# Fitting a nanobody to the C2 domain of RIMS2

How does a binder cover exposed hydrophobic side chains while satisfying the charges around them? That is the problem at this site on the C2 domain of human regulating synaptic membrane exocytosis protein 2 (RIMS2), where leucine and methionine lie on β-strands among glutamates and basic residues.

Target sequence: LSGQLSIKLWFDKVGHQLIVTILGAKDLPSREDGRPRNPYVKIYFLPDRSDKNKRRTKTVKKTLEPKWNQTFIYSPVHRREFRERMLEITLWDQARVREEESEFLGEILIELETALLDDEPHWY

Starting nanobody (VHH): QLQLVESGGGLVQAGGSLRLSCTASGSAKGMGWFRQGPGKEREFVAYIRVSDGTTYYADSVKGRFTISRDNAKNTLYLQMNSLKSEDTAVYYCAASEYRELGLNVWGKGTRVTVSS

Modelled complex:
């Protein structure tokens, strides 16, 4: 992805929580047939890719500029882990008739050690 | 635009080793390896931050795979040891050209097949 996914991050050190808000996306390409997409976002908190750490937004139908405004929490998270942890955030297009036919649209990796944990929107 | 070209894929027996290479045509801030196995979604394998060499690995490959980079050649490597049949996949090189711009450049992939 290149500046197309808007995300807010912050870390609650008292509550030991990493808070991830998936705001929306822009400038998504249409499908090959010219139709709009049905976008959704998946999140993994690496290095663990088990289903326990998987998060997913709802699918927004028929748009190239989805707005999700969904917040996800990982807990517990400690500051000393930041050197070892990344957020893996992937963007998908859900098939109109079947969820299993989703098309991968892009991926971002956010290293916690250098992440912008300021609770402000940033494009990735 | 930055371009990425993978090489080094092939057929190898379980327990064997293989080294993948990815040559970049220009500068990157970070580079990584991803893979997509038959009937599976693309998944993260390993990542390296260019500025200081910090590495990250998926749990499924820790201790078996090593990511490294030759800064002078702009070449990314993935050393894969103790290969298993579940490592069979197309392996993709990916890069981030600028800070805060996700992974915006992808190679076309190199196929690795692990036979038992």

Every structure and binding verdict here comes from computation, with no experiment behind it. Each round makes a substitution in the template, meaning the best nanobody so far. Numbering runs sequentially along each chain rather than following an antibody scheme, and residues belong to the nanobody unless marked as the target's.

## 1. Phenylalanine in place of Tyr56

Problem: Tyr56 rests against target Glu84, Arg85, Met86 and Glu111, hydrogen-bonding to the last. What does phenylalanine here do to predicted affinity?

Solution: It lowers it sharply, and the template is unchanged. No reliable binding arrangement emerges. Since phenylalanine lacks only the hydroxyl, the bond to target Glu111 is probably important.

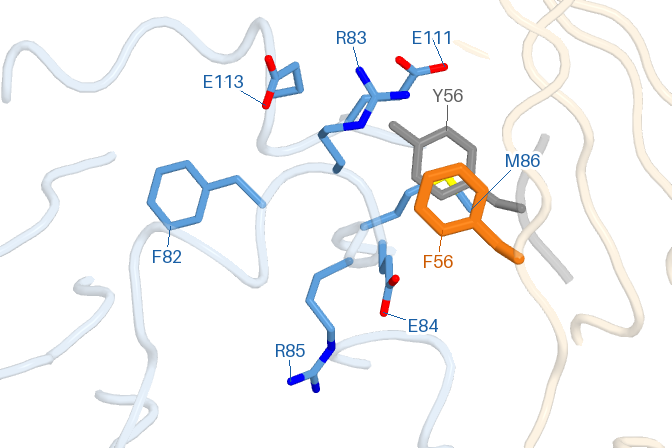
Phenylalanine (orange) in place of Tyr56 (gray), with target residues including Glu84, Arg85, Met86 and Glu111 in blue. Here and below, any dashes link polar atoms that lie close in one sampled model; the text counts only contacts that most of the models share.

## 2. Valine in place of Thr54

Problem: Thr54 only grazes target Arg83. Does predicted binding survive a substitution to valine intact?

Solution: No, it weakens, so threonine stays. The variant cannot be placed on the target with confidence. Valine has nearly the same shape, which suggests that threonine's polarity matters.

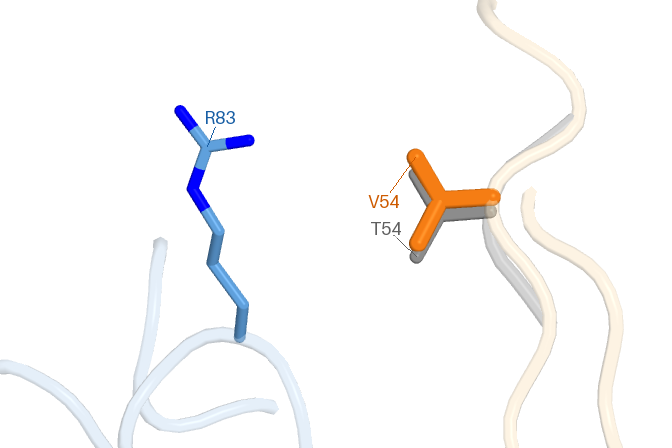
Valine in place of Thr54, beside target Arg83.

## 3. Methionine in place of Leu103

Problem: Leu103 makes backbone hydrogen bonds with target Leu1 and Glu107 and leans on target Leu109. Would methionine be predicted to mature affinity?

Solution: Yes, modelled affinity improves, and this variant becomes the template. Met103 keeps those contacts and also lies against target Glu107. Nearby, Leu101 meets target Ser2, and Gly102 pairs its backbone with target Leu1. The longer, flexible side chain may help the whole loop settle.

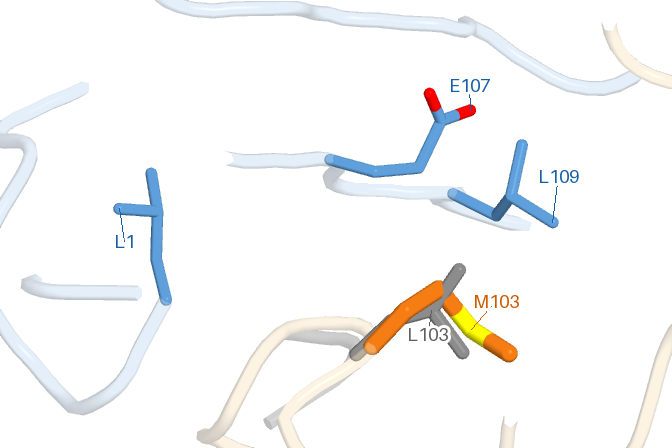
Methionine in place of Leu103, with target Leu1, Glu107 and Leu109.

## 4. Valine in place of Thr54

Problem: In this template, Thr54 has no lasting contact with the target. Is valine now a gain or a loss for predicted binding?

Solution: Seemingly a large loss, and it is discarded. Again the complex is uncertain. Target contacts do not explain this, though the hydroxyl might support the nanobody's own loop.

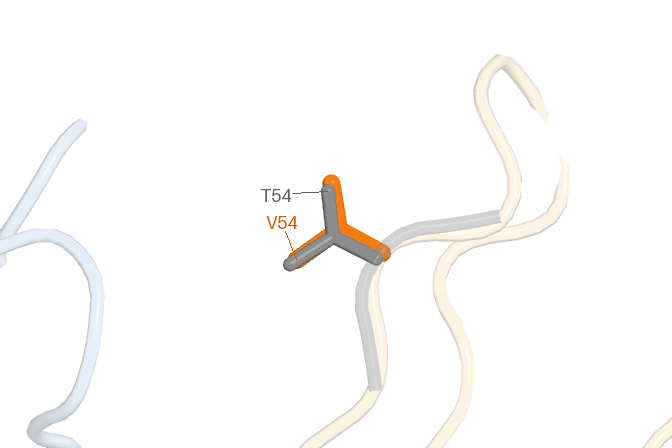
Valine in place of Thr54, with no target residue near enough to show.

## 5. Isoleucine in place of Met103

Problem: Met103 covers target Glu107 and Leu109, and its backbone bonds to target Leu1 and Glu107. Is isoleucine expected to give the target a stronger partner?

Solution: No, a far weaker one is predicted, so Met103 remains. No dependable pose is found. Isoleucine branches at the β-carbon, right beside the backbone, and may disturb the pairing there.

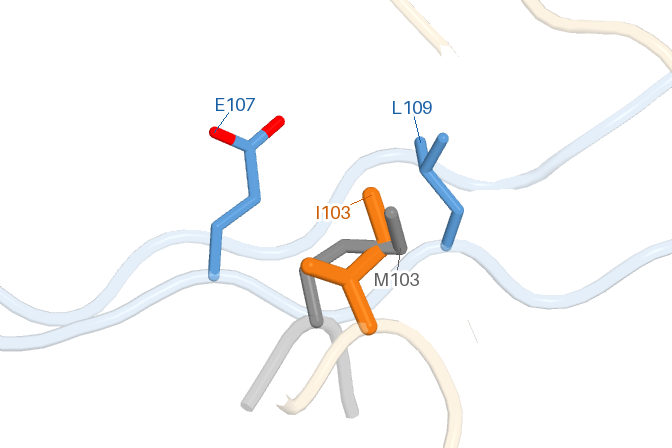
Isoleucine in place of Met103, with target Glu107 and Leu109.

## 6. Aspartate in place of Tyr56

Problem: Tyr56 contacts target Glu84, Met86 and Glu111, still hydrogen-bonding to the last. Explain whether an aspartate variant gains or loses predicted affinity.

Solution: It loses heavily, and the template stands. The variant's placement is unreliable. Aspartate removes the ring and brings negative charge to an acidic patch, both plausible costs.

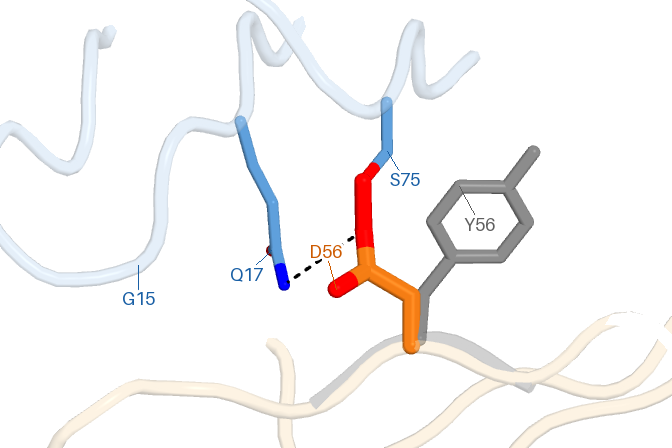
Aspartate in place of Tyr56, with the earlier nanobody overlaid on the new pose near target Gly15, Gln17 and Ser75.

## 7. Glutamine in place of Leu101

Problem: Leu101 sits against target Ser2. What does glutamine here do to computed affinity?

Solution: It raises it, and Gln101 joins the template. Glutamine only brushes target Tyr124, and Met103 loses its backbone bond to target Leu1, so the contacts offer little explanation. An amide may be more comfortable at this edge of the interface.

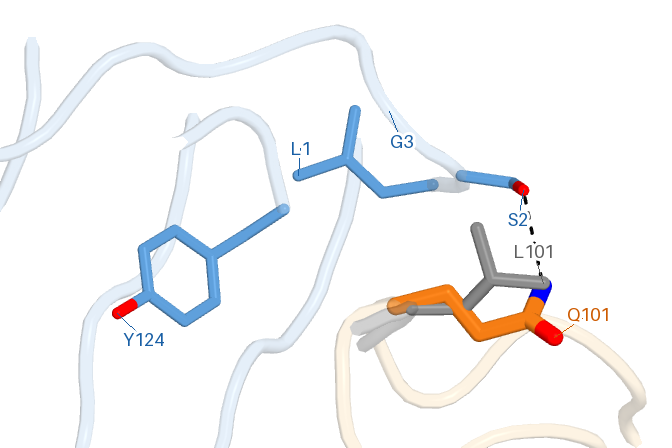
Glutamine in place of Leu101, with target Leu1, Ser2, Gly3 and Tyr124.

## 8. Leucine in place of Met103

Problem: Met103 now pairs its backbone with target Glu107 and rests on that residue and target Leu109. Does predicted binding survive a return to leucine?

Solution: Yes, essentially intact, and the template keeps methionine. Leucine makes the same contacts and restores the bond to target Leu1, while Arg99 reaches target Thr114. Methionine's earlier advantage apparently depends on its surroundings.

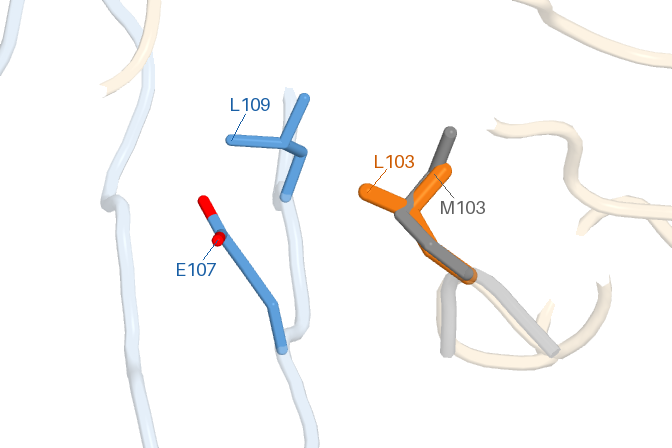
Leucine in place of Met103, with target Glu107 and Leu109.

## 9. Serine in place of Asp52

Problem: Asp52 makes no persistent contact with the target. Would serine count as an affinity-maturing substitution in the prediction?

Solution: Yes, predicted affinity rises, and Ser52 is carried forward. Serine has no regular target partner either, so direct contacts cannot account for the gain. Removing a negative charge may ease longer-range repulsion from the target's glutamates.

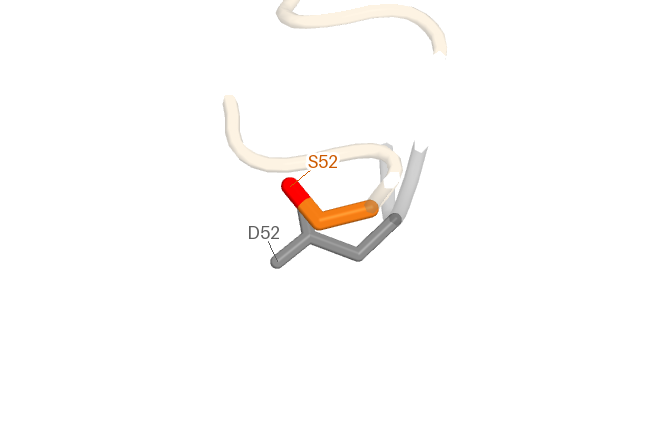
Serine in place of Asp52, with no target residue within drawing range.

## 10. Valine in place of Asn104

Problem: Asn104 lightly touches target Leu1. Is valine a gain or a loss for modelled binding?

Solution: Seemingly a severe loss, so Asn104 is retained. The variant finds no convincing position on the target. So faint a contact hardly explains this, but asparagine may permit a loop shape that valine resists.

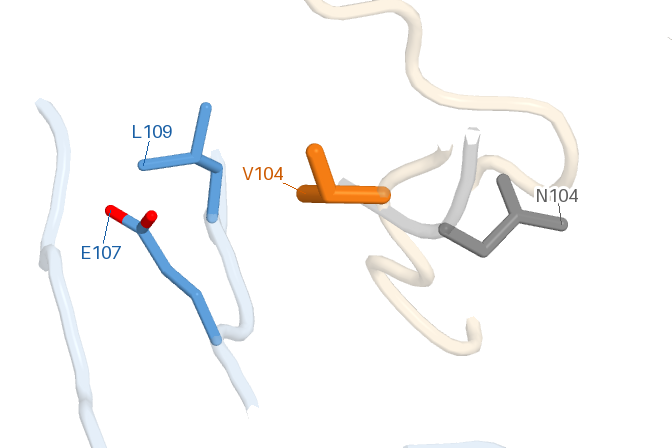
Valine in place of Asn104, with the earlier nanobody overlaid on the new pose near target Glu107 and Leu109.

## 11. Phenylalanine in place of Met103

Problem: Met103 lies across target Glu107 and Leu109, with a backbone bond to the former. Is phenylalanine predicted to make a stronger partner than the template?

Solution: No, the prediction is a weaker one, and methionine stays. Phe103 keeps these contacts and adds a backbone bond to target Leu1. Tyr47 gains a hydrogen bond to target Glu111, and Glu100 gains one to target Thr114. However, Glu100 also approaches the like-charged target Glu111, while Arg49 loses its packing there and a salt bridge to target Glu113. The rigid ring may force an unfavorable rearrangement.

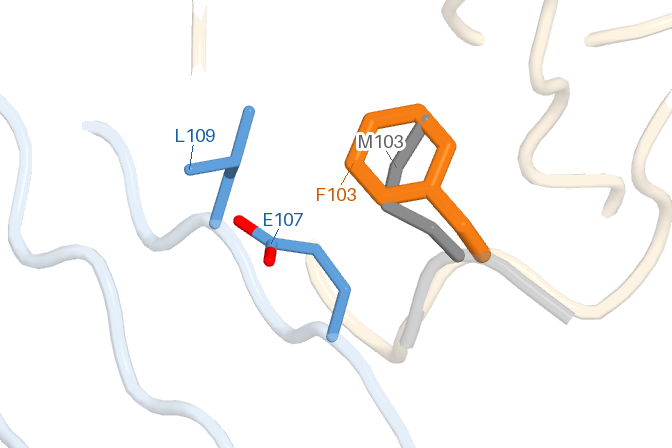
Phenylalanine in place of Met103, with target Glu107 and Leu109.

## 12. Leucine in place of Met103

Problem: With Ser52 present, Met103 still engages target Glu107 and Leu109. Explain whether a leucine variant gains or loses predicted affinity.

Solution: Neither, as it is roughly conserved, and the template stands. Leucine holds both contacts and adds the backbone bond to target Leu1, while Arg49 loses its bridge to target Glu113. Either side chain seems to cover this patch adequately.

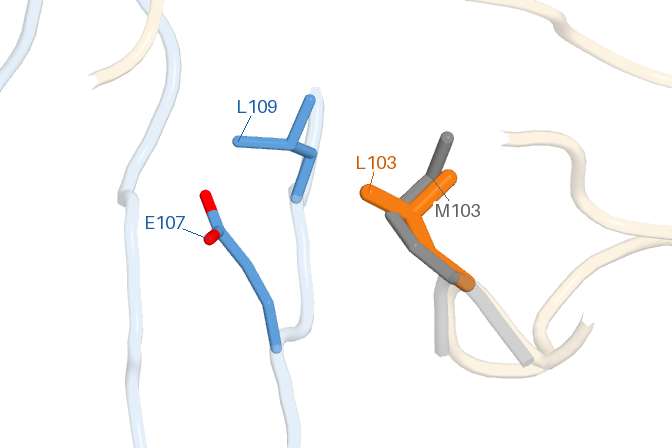
Leucine in place of Met103, beside target Glu107 and Leu109.

## 13. Tyrosine in place of Arg99

Problem: Arg99 has no stable partner on the target. What does tyrosine here do to predicted affinity?

Solution: It lowers it, so Arg99 remains. Yet tyrosine lies against target Glu111 and Thr114, hydrogen-bonding to the backbone of the first and also to the second. Arg49 engages target Thr114 too, and gives up target Glu113. The added contacts may not repay the cost of burying polar groups or removing a positive charge near an acidic surface.

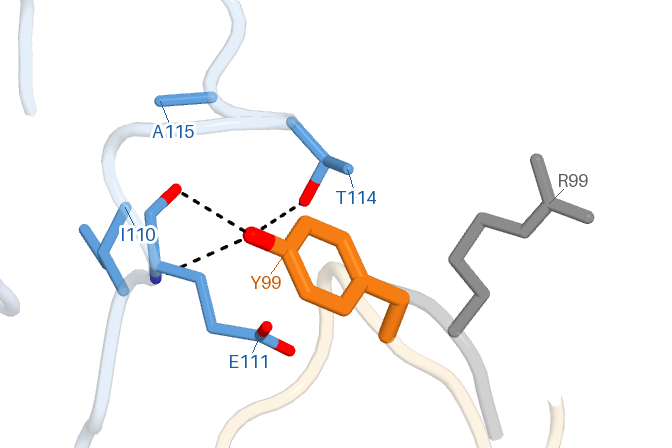
Tyrosine in place of Arg99, with target Ile110, Glu111, Thr114 and Ala115.

## 14. Threonine in place of Met103

Problem: Met103 spans target Glu107 and Leu109, pairing backbones with the glutamate. Does predicted binding survive threonine intact?

Solution: No, it weakens greatly, and the substitution is dropped. Thr103 touches target Leu109 and bonds to that residue's backbone instead. Phe34 and Glu41 gain contacts, but Arg49 loses some, and Asp59 loses its backbone bond to target Pro47. The nanobody appears to shift. As with isoleucine, β-branching may be to blame.

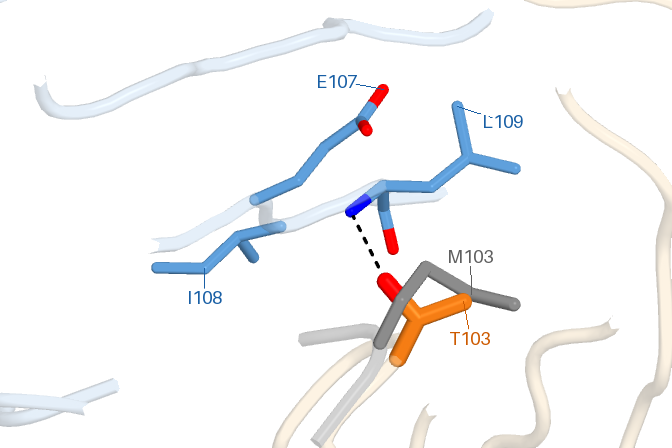
Threonine in place of Met103, with the earlier nanobody overlaid on the new pose near target Glu107, Ile108 and Leu109.

## 15. Leucine in place of Gln101

Problem: Gln101 now hydrogen-bonds to target Ser2. Would restoring leucine be predicted to mature affinity?

Solution: No, computed affinity stays about flat, and Gln101 is kept. Leucine rests against target Ser2, perhaps trading the hydrogen bond for comparable packing. Glutamine's advantage in round 7 therefore does not look like a general need for polarity here.

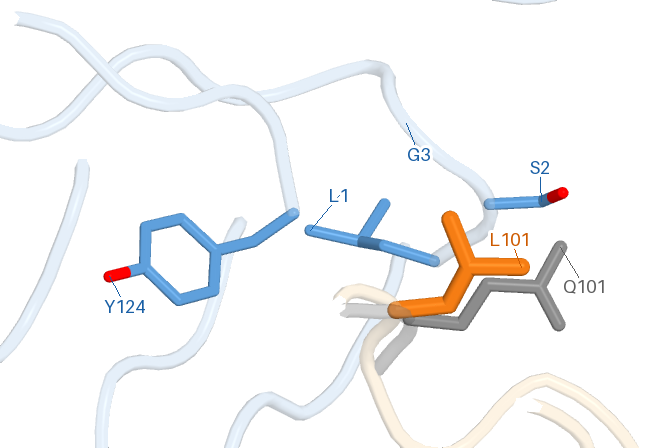
Leucine in place of Gln101, with target Leu1, Ser2, Gly3 and Tyr124.

## 16. Proline in place of Glu100

Problem: Glu100 just skims target Trp123 and Tyr124. Is proline a gain or a loss for predicted binding?

Solution: Seemingly a gain, and Pro100 enters the template. Proline makes only glancing contact with target Leu109, and Arg49 loses its bridge to target Glu113. The benefit is probably indirect: proline restricts the loop's backbone and removes a negative charge, and this round cannot separate those effects.

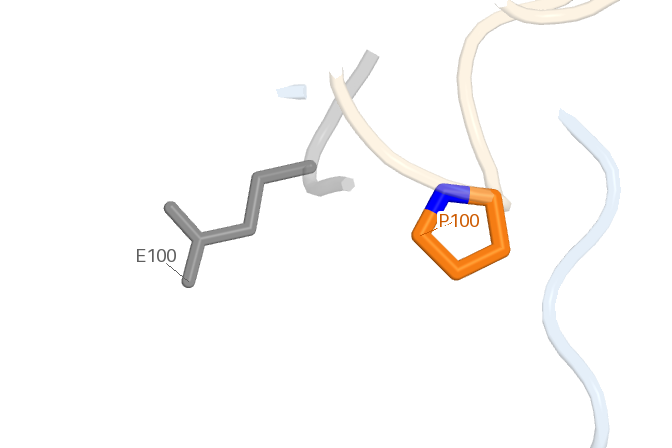
Proline in place of Glu100, with the earlier nanobody overlaid on the new pose and no target residue near enough to show.

## 17. Histidine in place of Arg49

Problem: Arg49 lies against target Glu111, forms a salt bridge with it and hydrogen-bonds to target Thr114. Is histidine expected to give the target a stronger partner?

Solution: No, a much weaker one is predicted, and arginine stays. His49 still touches and hydrogen-bonds to target Glu111, but the salt bridge and the bond to target Thr114 disappear. Lys62 leaves target Pro47, while Asn104 meets target Ser2. Shorter and mostly neutral, histidine probably cannot supply the reach and charge needed.

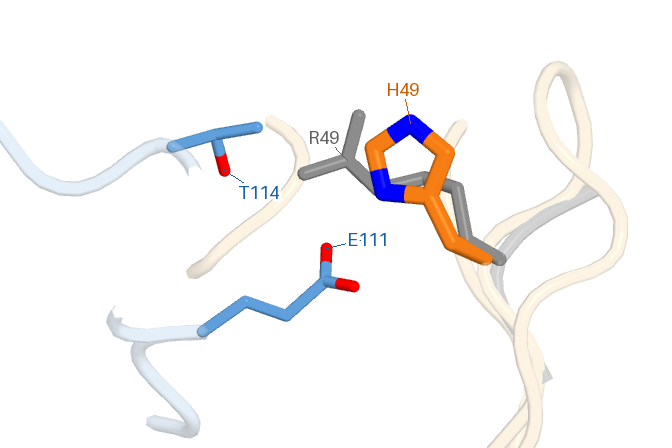
Histidine in place of Arg49, with target Glu111 and Thr114.

## 18. Leucine in place of Met103

Problem: With Pro100 present, Met103 pairs its backbone with target Leu1 and Glu107 and covers target Glu107 and Leu109. Explain whether leucine gains or loses modelled affinity.

Solution: Neither, as it is about the same, so Met103 is retained. Leucine reproduces all these contacts, which likely explains the tie. Elsewhere, Arg42 gains a backbone hydrogen bond to the target's Arg49, while the nanobody's Tyr47 and Arg49 lose their packing against target Glu111.

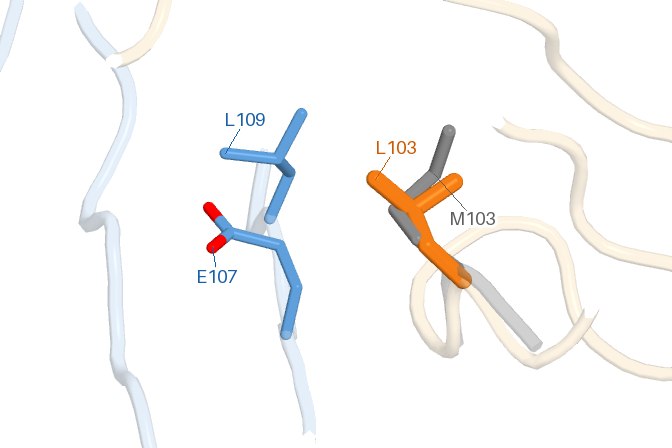
Leucine in place of Met103, next to target Glu107 and Leu109.

## 19. Histidine in place of Tyr47

Problem: Tyr47 lies over target Met86, Leu109 and Glu111. What does histidine here do to predicted affinity?

Solution: It lowers it, and tyrosine remains. His47 keeps target Met86 and Leu109 but no longer reaches target Glu111. Arg42 also parts from target Phe104, and Met103 loses its bond to target Leu1. A smaller, more polar ring probably covers this hydrophobic patch less well.

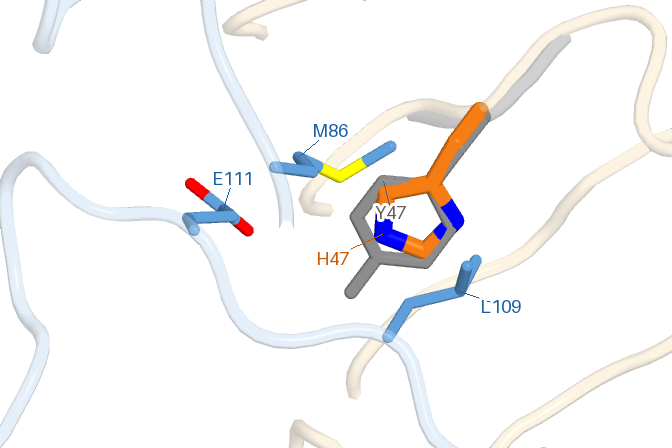
Histidine in place of Tyr47, with target Met86, Leu109 and Glu111.

## What this target wants from a binder

The best design is the template from round 16, carrying Ser52, Pro100, Gln101 and Met103. Its predicted binding is far better than the starting nanobody's, and its interface is modelled with confidence.

Final sequence: QLQLVESGGGLVQAGGSLRLSCTASGSAKGMGWFRQGPGKEREFVAYIRVSSGTTYYADSVKGRFTISRDNAKNTLYLQMNSLKSEDTAVYYCAASEYRPQGMNVWGKGTRVTVSS

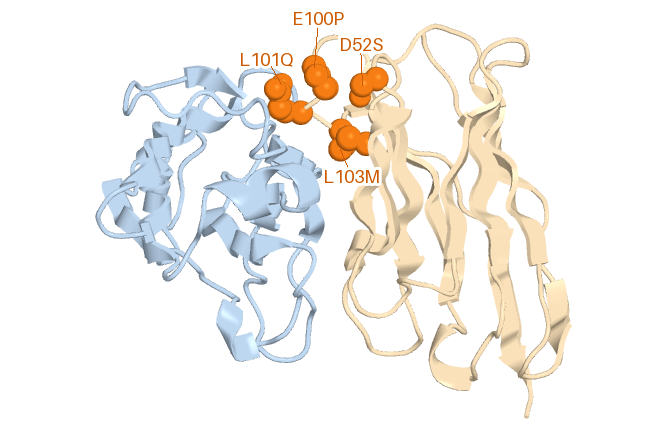
The final complex, with the target in pale blue, the nanobody in pale orange and the substituted side chains as orange spheres.

The predictions favor hydrophobic cover for the target's strands. Phe44, Tyr47, Tyr56 and Met103 together cover target Leu46, Met86 and Leu109, with tyrosine preferred to histidine at position 47. Position 103 also pairs with the target's backbone and suits methionine or leucine. Phenylalanine fares worse there, and β-branched isoleucine and threonine far worse. Phe34 and Trp106 extend the interface over target Glu107, while Glu41 and Glu43 form salt bridges with the target's Lys42 and Arg49, although these nanobody positions, like Phe44, go untested.

Around target Glu111, the predictions favor arginine's positive charge at position 49 and tyrosine's hydroxyl-bearing ring at position 56. They also favor shedding the acidic side chains at positions 52 and 100. In the final model, Gln101 pairs its backbone with target Leu109 and touches target Ile110 and Tyr124, though leucine does about as well in the preceding template.

The predictions argue against valine at positions 54 and 104 and tyrosine at position 99, even though the residues they replace scarcely meet the target in those rounds. They favor keeping the hydrophobic cover, the backbone pairing and the partners of target Glu111 over simply adding contacts.